The target is a FkbM family methyltransferase from Pseudomonadota.

Target sequence: MSVIKKFSEFFSTAALHYRAYKILIRNKRSYLYTTAWMQSLAEGKPIDNSQNAIPWMNFNIVELLDQRLNKNLNLFEFGSGYSTYFYADRVKCVTSLEYDSHWYQLLKPQVAENVKLIFQQEDIDGDYCRVIVKQQQKFDVVVVDGRDRVNCIKQSFASLSEQGVILLDDSQRERYQEGIELAEAEGFRVLHMSGLKATGGRAHRTTILYRDGNCLGI

Starting minibinder: MADVKILSKEELMARAGDDAEKRHAVDRAYDEDADDDDLDARWNRFNAQKQYFGLLDDADELALLLSRR

Folding the sequences together gives this model.
């Protein structure tokens, strides 16, 4: 490769990177600002432009949940955090399971009245994934974003209302594909949604497992 | 460029002690699905160290941006 060709390729790449910078970073109307991705990156946590906590999921799912969650729904989540506040503002009741005792203790005094926060130490195919069954209740939305996700999906089927859905975060991970296959065998349909999420640069996938007549209307 | 040292999960959890926000940040950054050459994982761990622990600075960030894999 000639010296002239190497310089030409360098400047072409630099020009492309500068165009990307102008379009995405200098343009305050870009997706990186309207989603609050830039502010979330700076603060190291998932927030919207009003400084409210959002789920640590891709922005397409956050938008869907913001539109479709309502005060008639009961939600169970595996894995507590910033999402717990978001759900509590939008649904009737949140049952939220946390496996880290320190995080549980931090969250417990902060959660709204409609949040039942539960501590359960993580394990594999044990008590953690079965907390949902022990509630002896049906849930409209089950969010799988904690530990032992395949077993959490499996245990959730009996606890879903007829309109119930399961959300599996980071469903691009190969080890979670068995959970999706189990749901398909149980008659669930599969919707994959990928996109950018707070503090990340690559696409992350959330999968919705659903049936006709579901509570999200999809 | 000098190599940026990203501490292990164990080292950061020891420094976090009982601080729930620091512990949560480490837990999120050290998701076990990432291998050593996962660029997103390296950046998430760097950000946790910088923002929550103050152990890395802007010069370290530049060094990481300039590193090769």
């Amino acid at each position: 490769m000639s010296v002239i060709k190497k310089f030409s390729e360098f400047f072409s790449t630099a020009a492309l990177h500068y165009r990307a910078y102008k379009i995405l970073i200098r343009n305050k109307r870009s997706y990186l600002y309207t989603t609050a991705w830039m502010q979330s990156l700076a603060e190291g946590k998932p927030i919207d432009n009003s400084q409210n906590a959002i789920p640590w999921m891709n922005f397409n799912i956050v938008e869907l949940l913001d539109q479709r969650l309502n005060k008639n729904l009961n939600l169970f989540e595996f894995g507590s955090g910033y999402s717990t506040y978001f759900y509590a503002d939008r649904v009737k009741c949140v049952t939220s399971l946390e496996y880290d005792s320190h995080w549980y203790q931090l969250l417990k005094p902060q959660v709204a009245e409609n949040v039942k926060l539960i501590f359960q130490q993580e394990d594999i195919d044990g008590d953690y994934c079965r907390v949902i069954v022990k509630q002896q209740q049906k849930f409209d939305v089950v969010v799988v974003d904690g530990r032992d996700r395949v077993n959490c999906i499996k245990q959730s089927f009996a606890s879903l209302s007829e309109q119930g859905v399961i959300l599996l975060d980071d469903s691009q991970r190969e080890r979670y594909q068995e959970g999706i296959e189990l749901a398909e065998a149980e008659g669930f349909r599969v919707l994959h949604m990928s996109g950018l999420k707070a503090t990340g640069g690559r696409a992350h996938r959330t999968t919705i497992l659903y049936r006709d007549g579901n509570c999200l209307g999809i | 460029m000098a190599d940026v040292k990203i501490l292990s999960k164990e080292e950061l959890m020891a420094r976090a002690g009982d601080d729930a926000e620091k512990r949560h940040a480490v837990d999120r950054a050290y998701d076990e699905d990432a291998d050593d050459d996962d660029l997103d994982a390296r950046w998430n761990r760097f950000n946790a160290q910088k923002q929550y622990f103050g152990l890395l600075d802007d010069a370290d960030e530049l060094a990481l941006l300039l590193s090769r894999r």

Every structure and every verdict on binding here comes from computation, not experiment.

## Asp18Gln/Asp27Val

Binder Asp18, in a loop, hydrogen-bonds to target His102. Asp27, on helix 2, hydrogen-bonds to and rests against target Tyr99 and forms a salt bridge with Arg147. The variant comes out behind the starting design in the prediction, with no reliable placement on the target. Valine cannot make Asp27's polar contacts, but either mutation could be responsible.

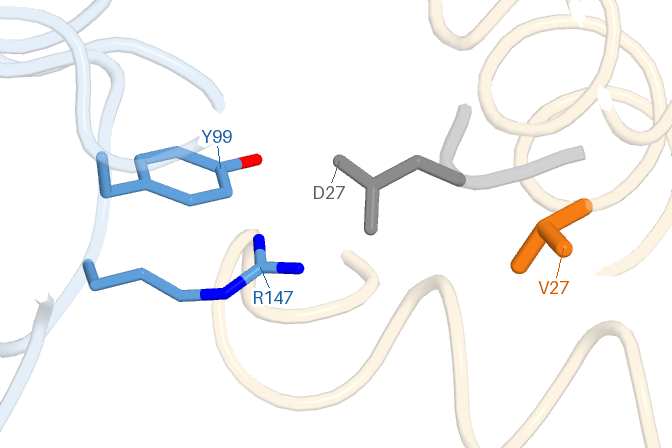
Asp27Val overlaid on the earlier pose near target Tyr99 and Arg147, with the old side chain gray, the new one orange and target residues blue. Only one of the repeated predictions is pictured each time, with dashes for its possible hydrogen bonds; the text goes by what most predictions agree on, which may be fewer bonds.

## Ala20His/His24Ser/Asp40Trp

On helix 2, binder Ala20 nestles against target His102, Trp103 and Leu106, and His24 touches Trp103. Asp40, on helix 3, lies against target Arg202 and hydrogen-bonds to its backbone. The prediction puts this variant behind the start, and its pose is uncertain. Crowding at 20 or 40 and lost packing at 24 are all plausible causes.

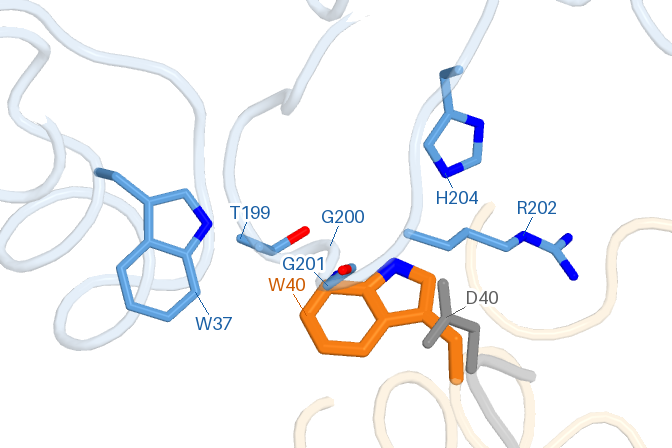
Asp40Trp overlaid on the earlier pose near target Thr199 through Arg202.

## Arg23Met/His24Met/Asp27Asn

Binder Arg23 forms a salt bridge with target Asp100 and leans on His102. His24 meets target Trp103, while Asp27 holds Tyr99 and Arg147. The result is roughly level with the start, which remains the running best.

The binder shifts: Met23 covers target His102, Trp103 and Leu106, Met24 meets Tyr82 and Trp103, and Asn27 has no stable partner. New hydrophobic packing may offset the lost salt bridges.

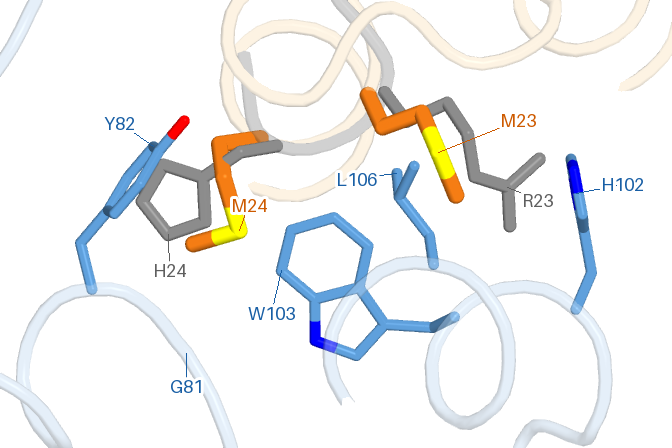
Arg23Met/His24Met near target Tyr82, His102, Trp103 and Leu106, with the old binder overlaid on the new pose.

## Gln51Arg

Binder Gln51, on helix 3, touches target Glu43 and hydrogen-bonds to its backbone. This variant comes out ahead in the prediction and becomes the running best. Arg51 keeps those contacts and also bonds to the backbone of target Ala42. Its long side chain and multiple hydrogen-bond donors probably suit these neighboring carbonyls.

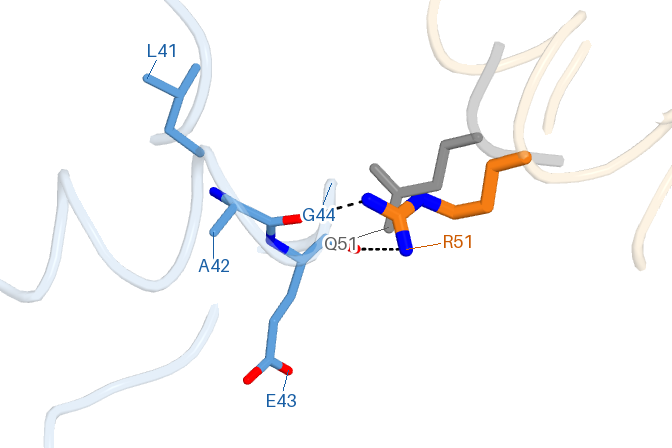
Gln51Arg beside target Leu41 through Gly44.

## Ala20Asn

Binder Ala20 presents just a methyl group to target His102, Trp103 and Leu106. Asparagine lands far behind the running best in the prediction, with no dependable pose. A larger, polar group likely fits poorly in this snug, mostly hydrophobic spot.

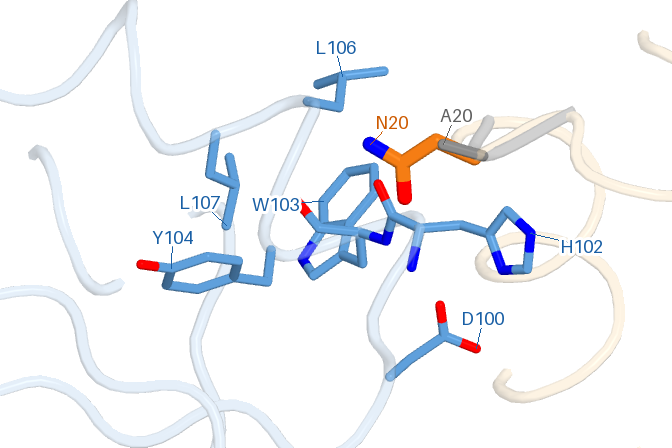
Ala20Asn overlaid on the earlier pose near target His102, Trp103 and Leu106.

## Glu32Thr/Ala34Pro

Both binder positions lie in the loop between helices 2 and 3. In the running best, Glu32 only grazes target Arg173, and Ala34 has no consistent contact. The pair comes out ahead in the prediction and is kept.

Thr32 brushes target Arg173 and Arg175, and Pro34 brushes Arg175. The clearer gains are nearby: binder Asp31 adds a salt bridge to target Arg149 and a backbone hydrogen bond to Arg173, and binder Asp36 pairs with target Arg202. The mutations may together shape the loop so that its acids face these arginines.

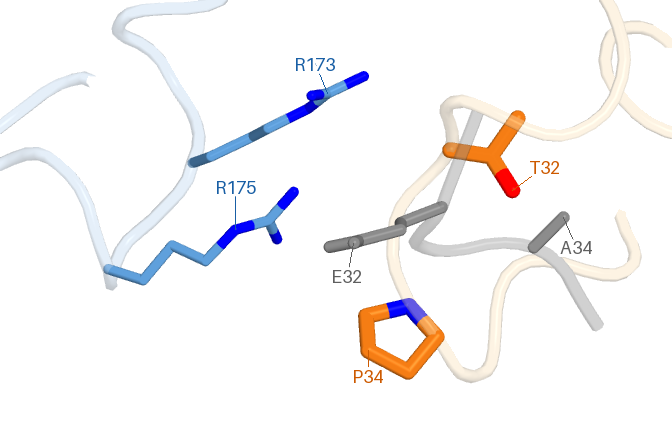
Glu32Thr/Ala34Pro near target Arg173 and Arg175.

## Arg51Gln

Binder Arg51 bonds to the backbones of target Ala42 and Glu43. Restoring glutamine leaves the design behind in the prediction. Gln51 retains only the Ala42 bond, and binder Asp38 loses its salt bridge to target Arg202. This supports the idea that arginine helps by bridging both backbone sites.

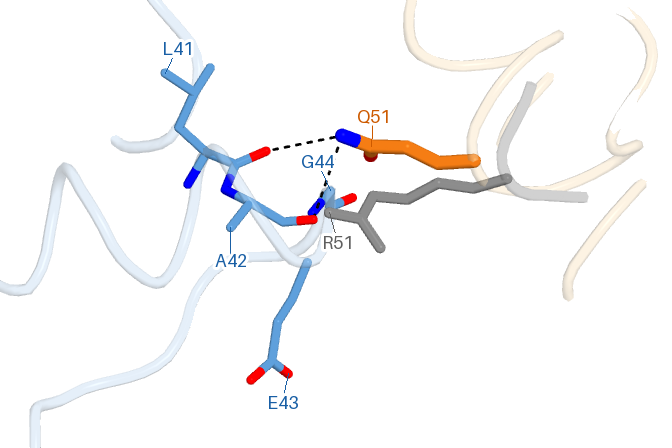
Arg51Gln beside target Ala42 and Glu43.

## Ala20Met/Arg51Lys

Binder Ala20 sits against target His102, Trp103 and Leu106, while Arg51 spans Ala42 and Glu43. In the prediction this variant falls far behind, and no convincing complex emerges. Methionine may be too bulky, and lysine may not reproduce arginine's hydrogen bonds, but the effects cannot be separated.

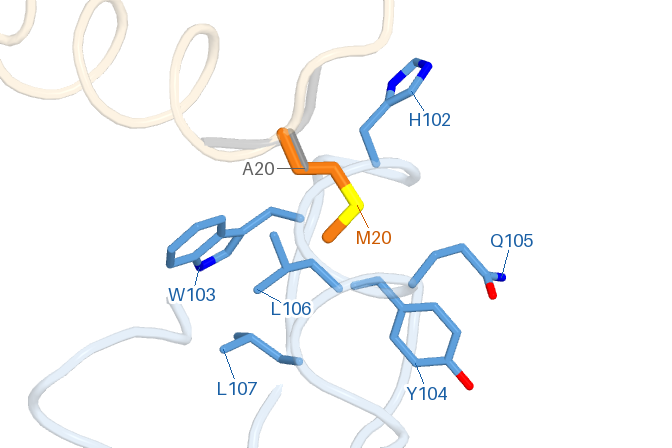
Ala20Met overlaid on the earlier pose near target His102, Trp103 and Leu106.

## Ala20Ser/Asp36Glu

Binder Ala20 fills its niche beside target Trp103, and loop residue Asp36 pairs with target Arg202. The variant comes out behind in the prediction.

Ser20 hydrogen-bonds to the backbone of target His102 and touches Leu106, but no longer packs against Trp103. Glu36 bonds to target Gln172, forms a salt bridge with Arg173 and makes a backbone hydrogen bond to Arg202. Binder Arg23 also loses a hydrogen bond to target His102. The added polar contacts may not repay these losses.

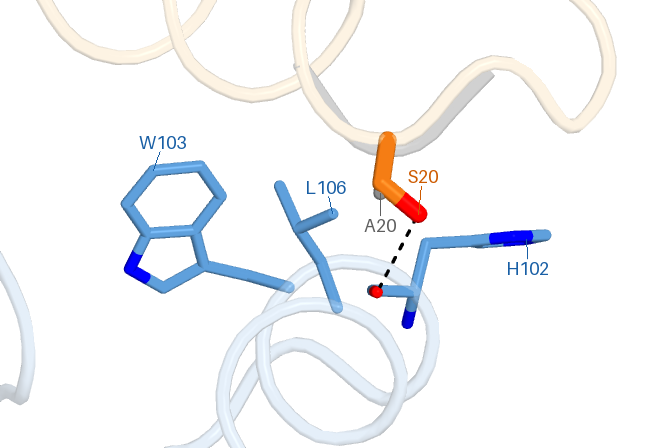
Ala20Ser beside target His102, Trp103 and Leu106.

## Glu21Lys

Binder Glu21, on helix 2, rests against target Leu106. The charge reversal ends up behind in the prediction. Lys21 still touches Leu106, while the distant binder Asn44 loses a hydrogen bond to target Thr199. The local contacts offer no clear explanation.

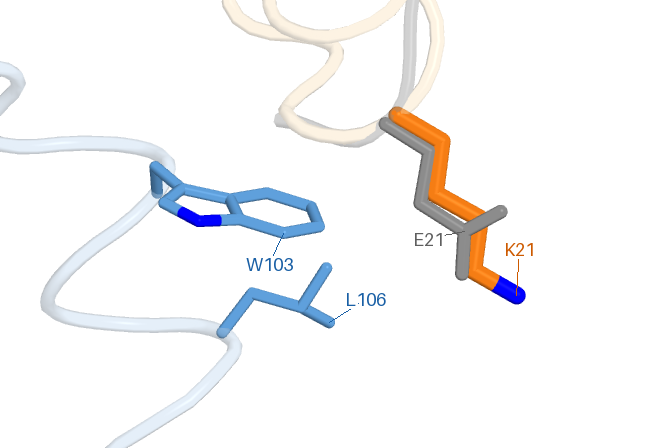
Glu21Lys near target Trp103 and Leu106.

## Asp31Glu

Binder Asp31 forms salt bridges with target Arg149 and Arg173 and a backbone hydrogen bond with Arg173, despite lying near the like-charged Asp170. Glutamate comes out behind in the prediction. Both salt bridges survive, but the backbone bond goes, as does binder Asp27's packing against target Tyr99. The extra methylene probably nudges the loop out of position.

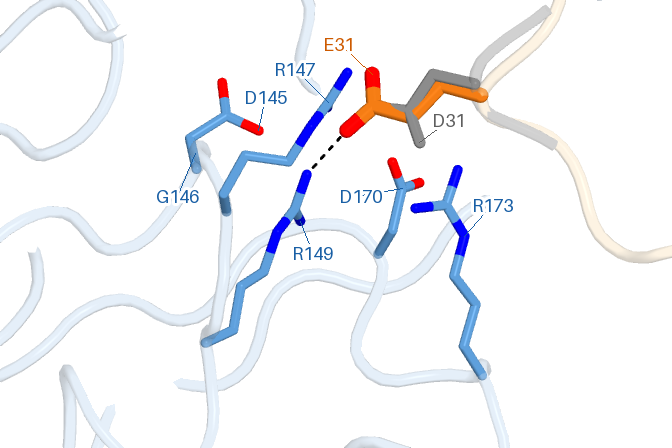
Asp31Glu among target Arg149, Asp170 and Arg173.

## Glu21Val/His24Tyr/Asn47Asp

Binder Glu21 touches target Leu106, His24 touches Trp103, and Asn47 on helix 3 just skims Gly44. The prediction places this combination ahead, making it the running best.

Tyr24 packs against both Tyr82 and Trp103 of the target. Val21 only brushes Trp103 and Leu106, and Asp47 stays marginal. Broader aromatic packing is a plausible reason, although no variant tests Tyr24 alone.

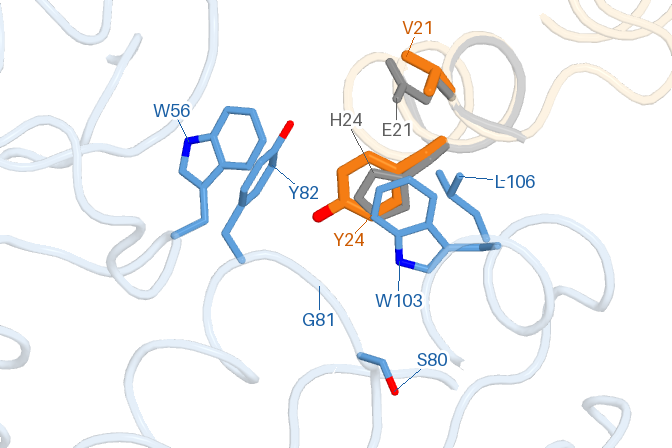
His24Tyr/Glu21Val near target Tyr82, Trp103 and Leu106.

## Asp36Glu/Arg68Pro

Binder Asp36 now forms salt bridges with target Arg173 and Arg202, while Arg68, near the C-terminus, has no lasting target contact. The variant moves ahead in the prediction, and both mutations carry forward.

Glu36 gives up the Arg202 salt bridge but lies against both arginines and hydrogen-bonds to target Gln172. Binder Asp33 gains packing against target Arg175. Glutamate's reach may help, though Pro68, still off the interface, could contribute indirectly. This also casts suspicion on Ser20 in the earlier Ala20Ser/Asp36Glu pair.

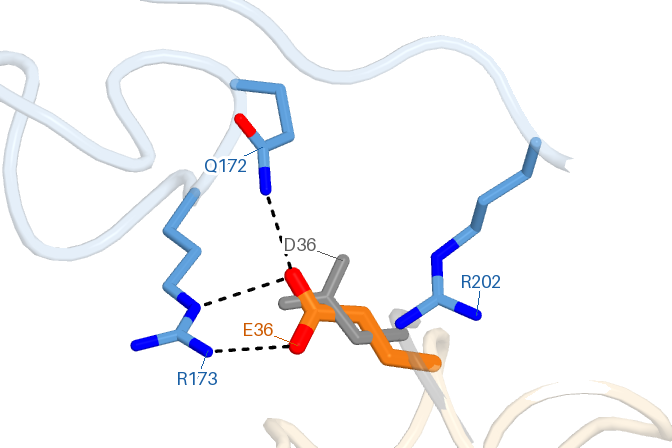
Asp36Glu among target Gln172, Arg173 and Arg202.

## Leu39Phe

Binder Leu39, on helix 3, makes no persistent contact with the target. Phenylalanine comes out ahead in the prediction and joins the running best. It does not engage the target either, but binder Trp43 now packs against target Leu41, while binder Asp40 loses a salt bridge to target Arg202. The benefit is presumably indirect, perhaps through the seating of helix 3.

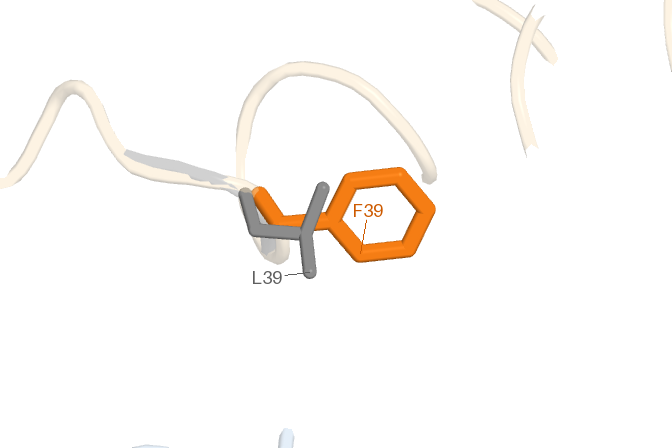
Leu39Phe, with no target residue near enough to draw.

## Ala20Val

Binder Ala20 still contacts target His102, Trp103 and Leu106. With valine, the design drops far behind in the prediction. Val20 touches the same residues, so the contacts alone do not explain the drop. Its branched side chain may crowd the site, and valine is also less comfortable in a helix.

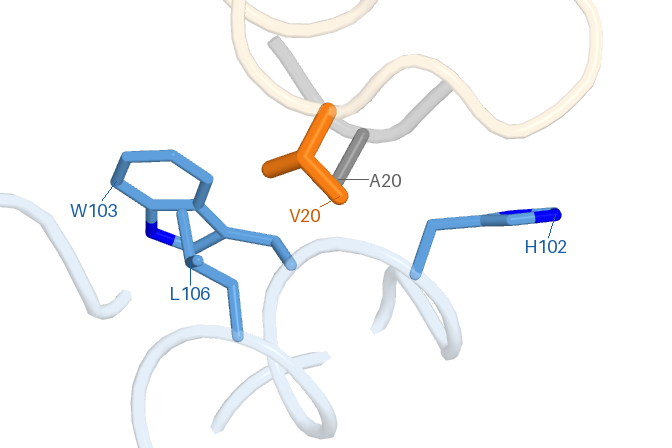
Ala20Val against target His102, Trp103 and Leu106.

## Lys9Leu

Binder Lys9, on helix 1, sits near the like-charged target Arg147. The prediction is essentially unchanged, so lysine stays. Leu9 removes the repulsion without finding a partner, suggesting that this charge matters little.

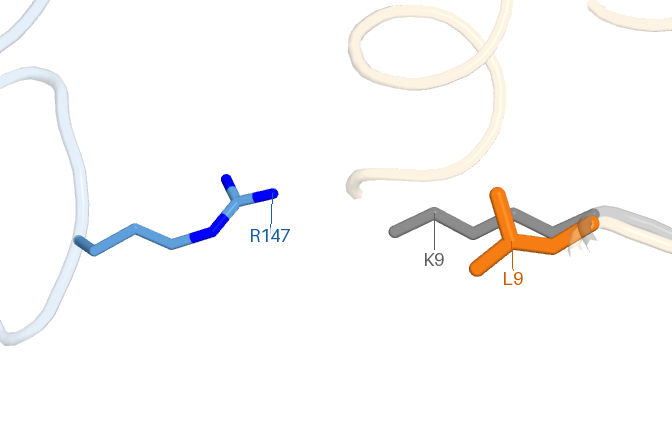
Lys9Leu near target Arg147.

## What the predictions favor

The best design overall carries Glu21Val/His24Tyr/Glu32Thr/Ala34Pro/Asp36Glu/Leu39Phe/Asn47Asp/Gln51Arg/Arg68Pro. It comes out far ahead of the start in the prediction, with a confidently modelled interface.

Final minibinder: MADVKILSKEELMARAGDDAVKRYAVDRAYDTDPDEDDFDARWNRFDAQKRYFGLLDDADELALLLSPR

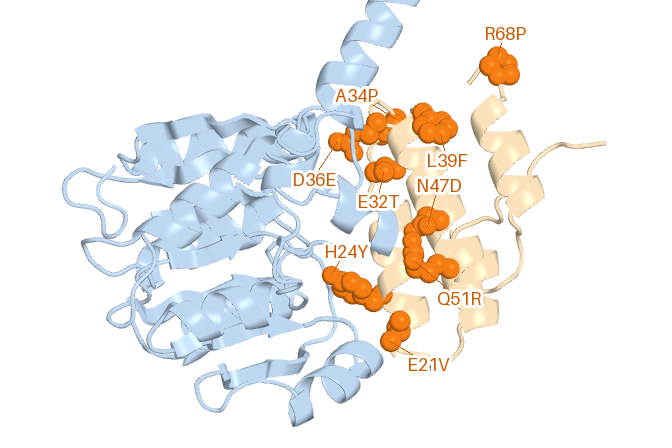
The final complex, with the target pale blue, the binder pale orange and side chains that differ from the start as orange spheres.

On helix 2, the predictions favor alanine at binder position 20, facing target His102, Trp103 and Leu106. Every variant replacing it falls behind, and asparagine or valine alone falls far behind. Tyr24 packs against target Tyr82 and Trp103, flanked by binder Arg23 and Asp27, which pair with target Asp100 and Arg147.

The following loop does best presenting acids at 31, 33, 36 and 38 to target Arg149, Arg173, Arg175 and Arg202. Length matters, with aspartate preferred at 31 and glutamate retained at 36, and the Thr32/Pro34 pair appears to support the arrangement.

On helix 3, binder Asp40 and Asn44 bond to the target backbone between Thr199 and Arg202, and Phe39 seems to help Trp43 meet target Leu41. Position 51 favors arginine, reaching the backbones of target Ala42 and Glu43. The changes the predictions argue against are anything larger than alanine at 20, lysine at 21, a longer acid at 31 and glutamine at 51.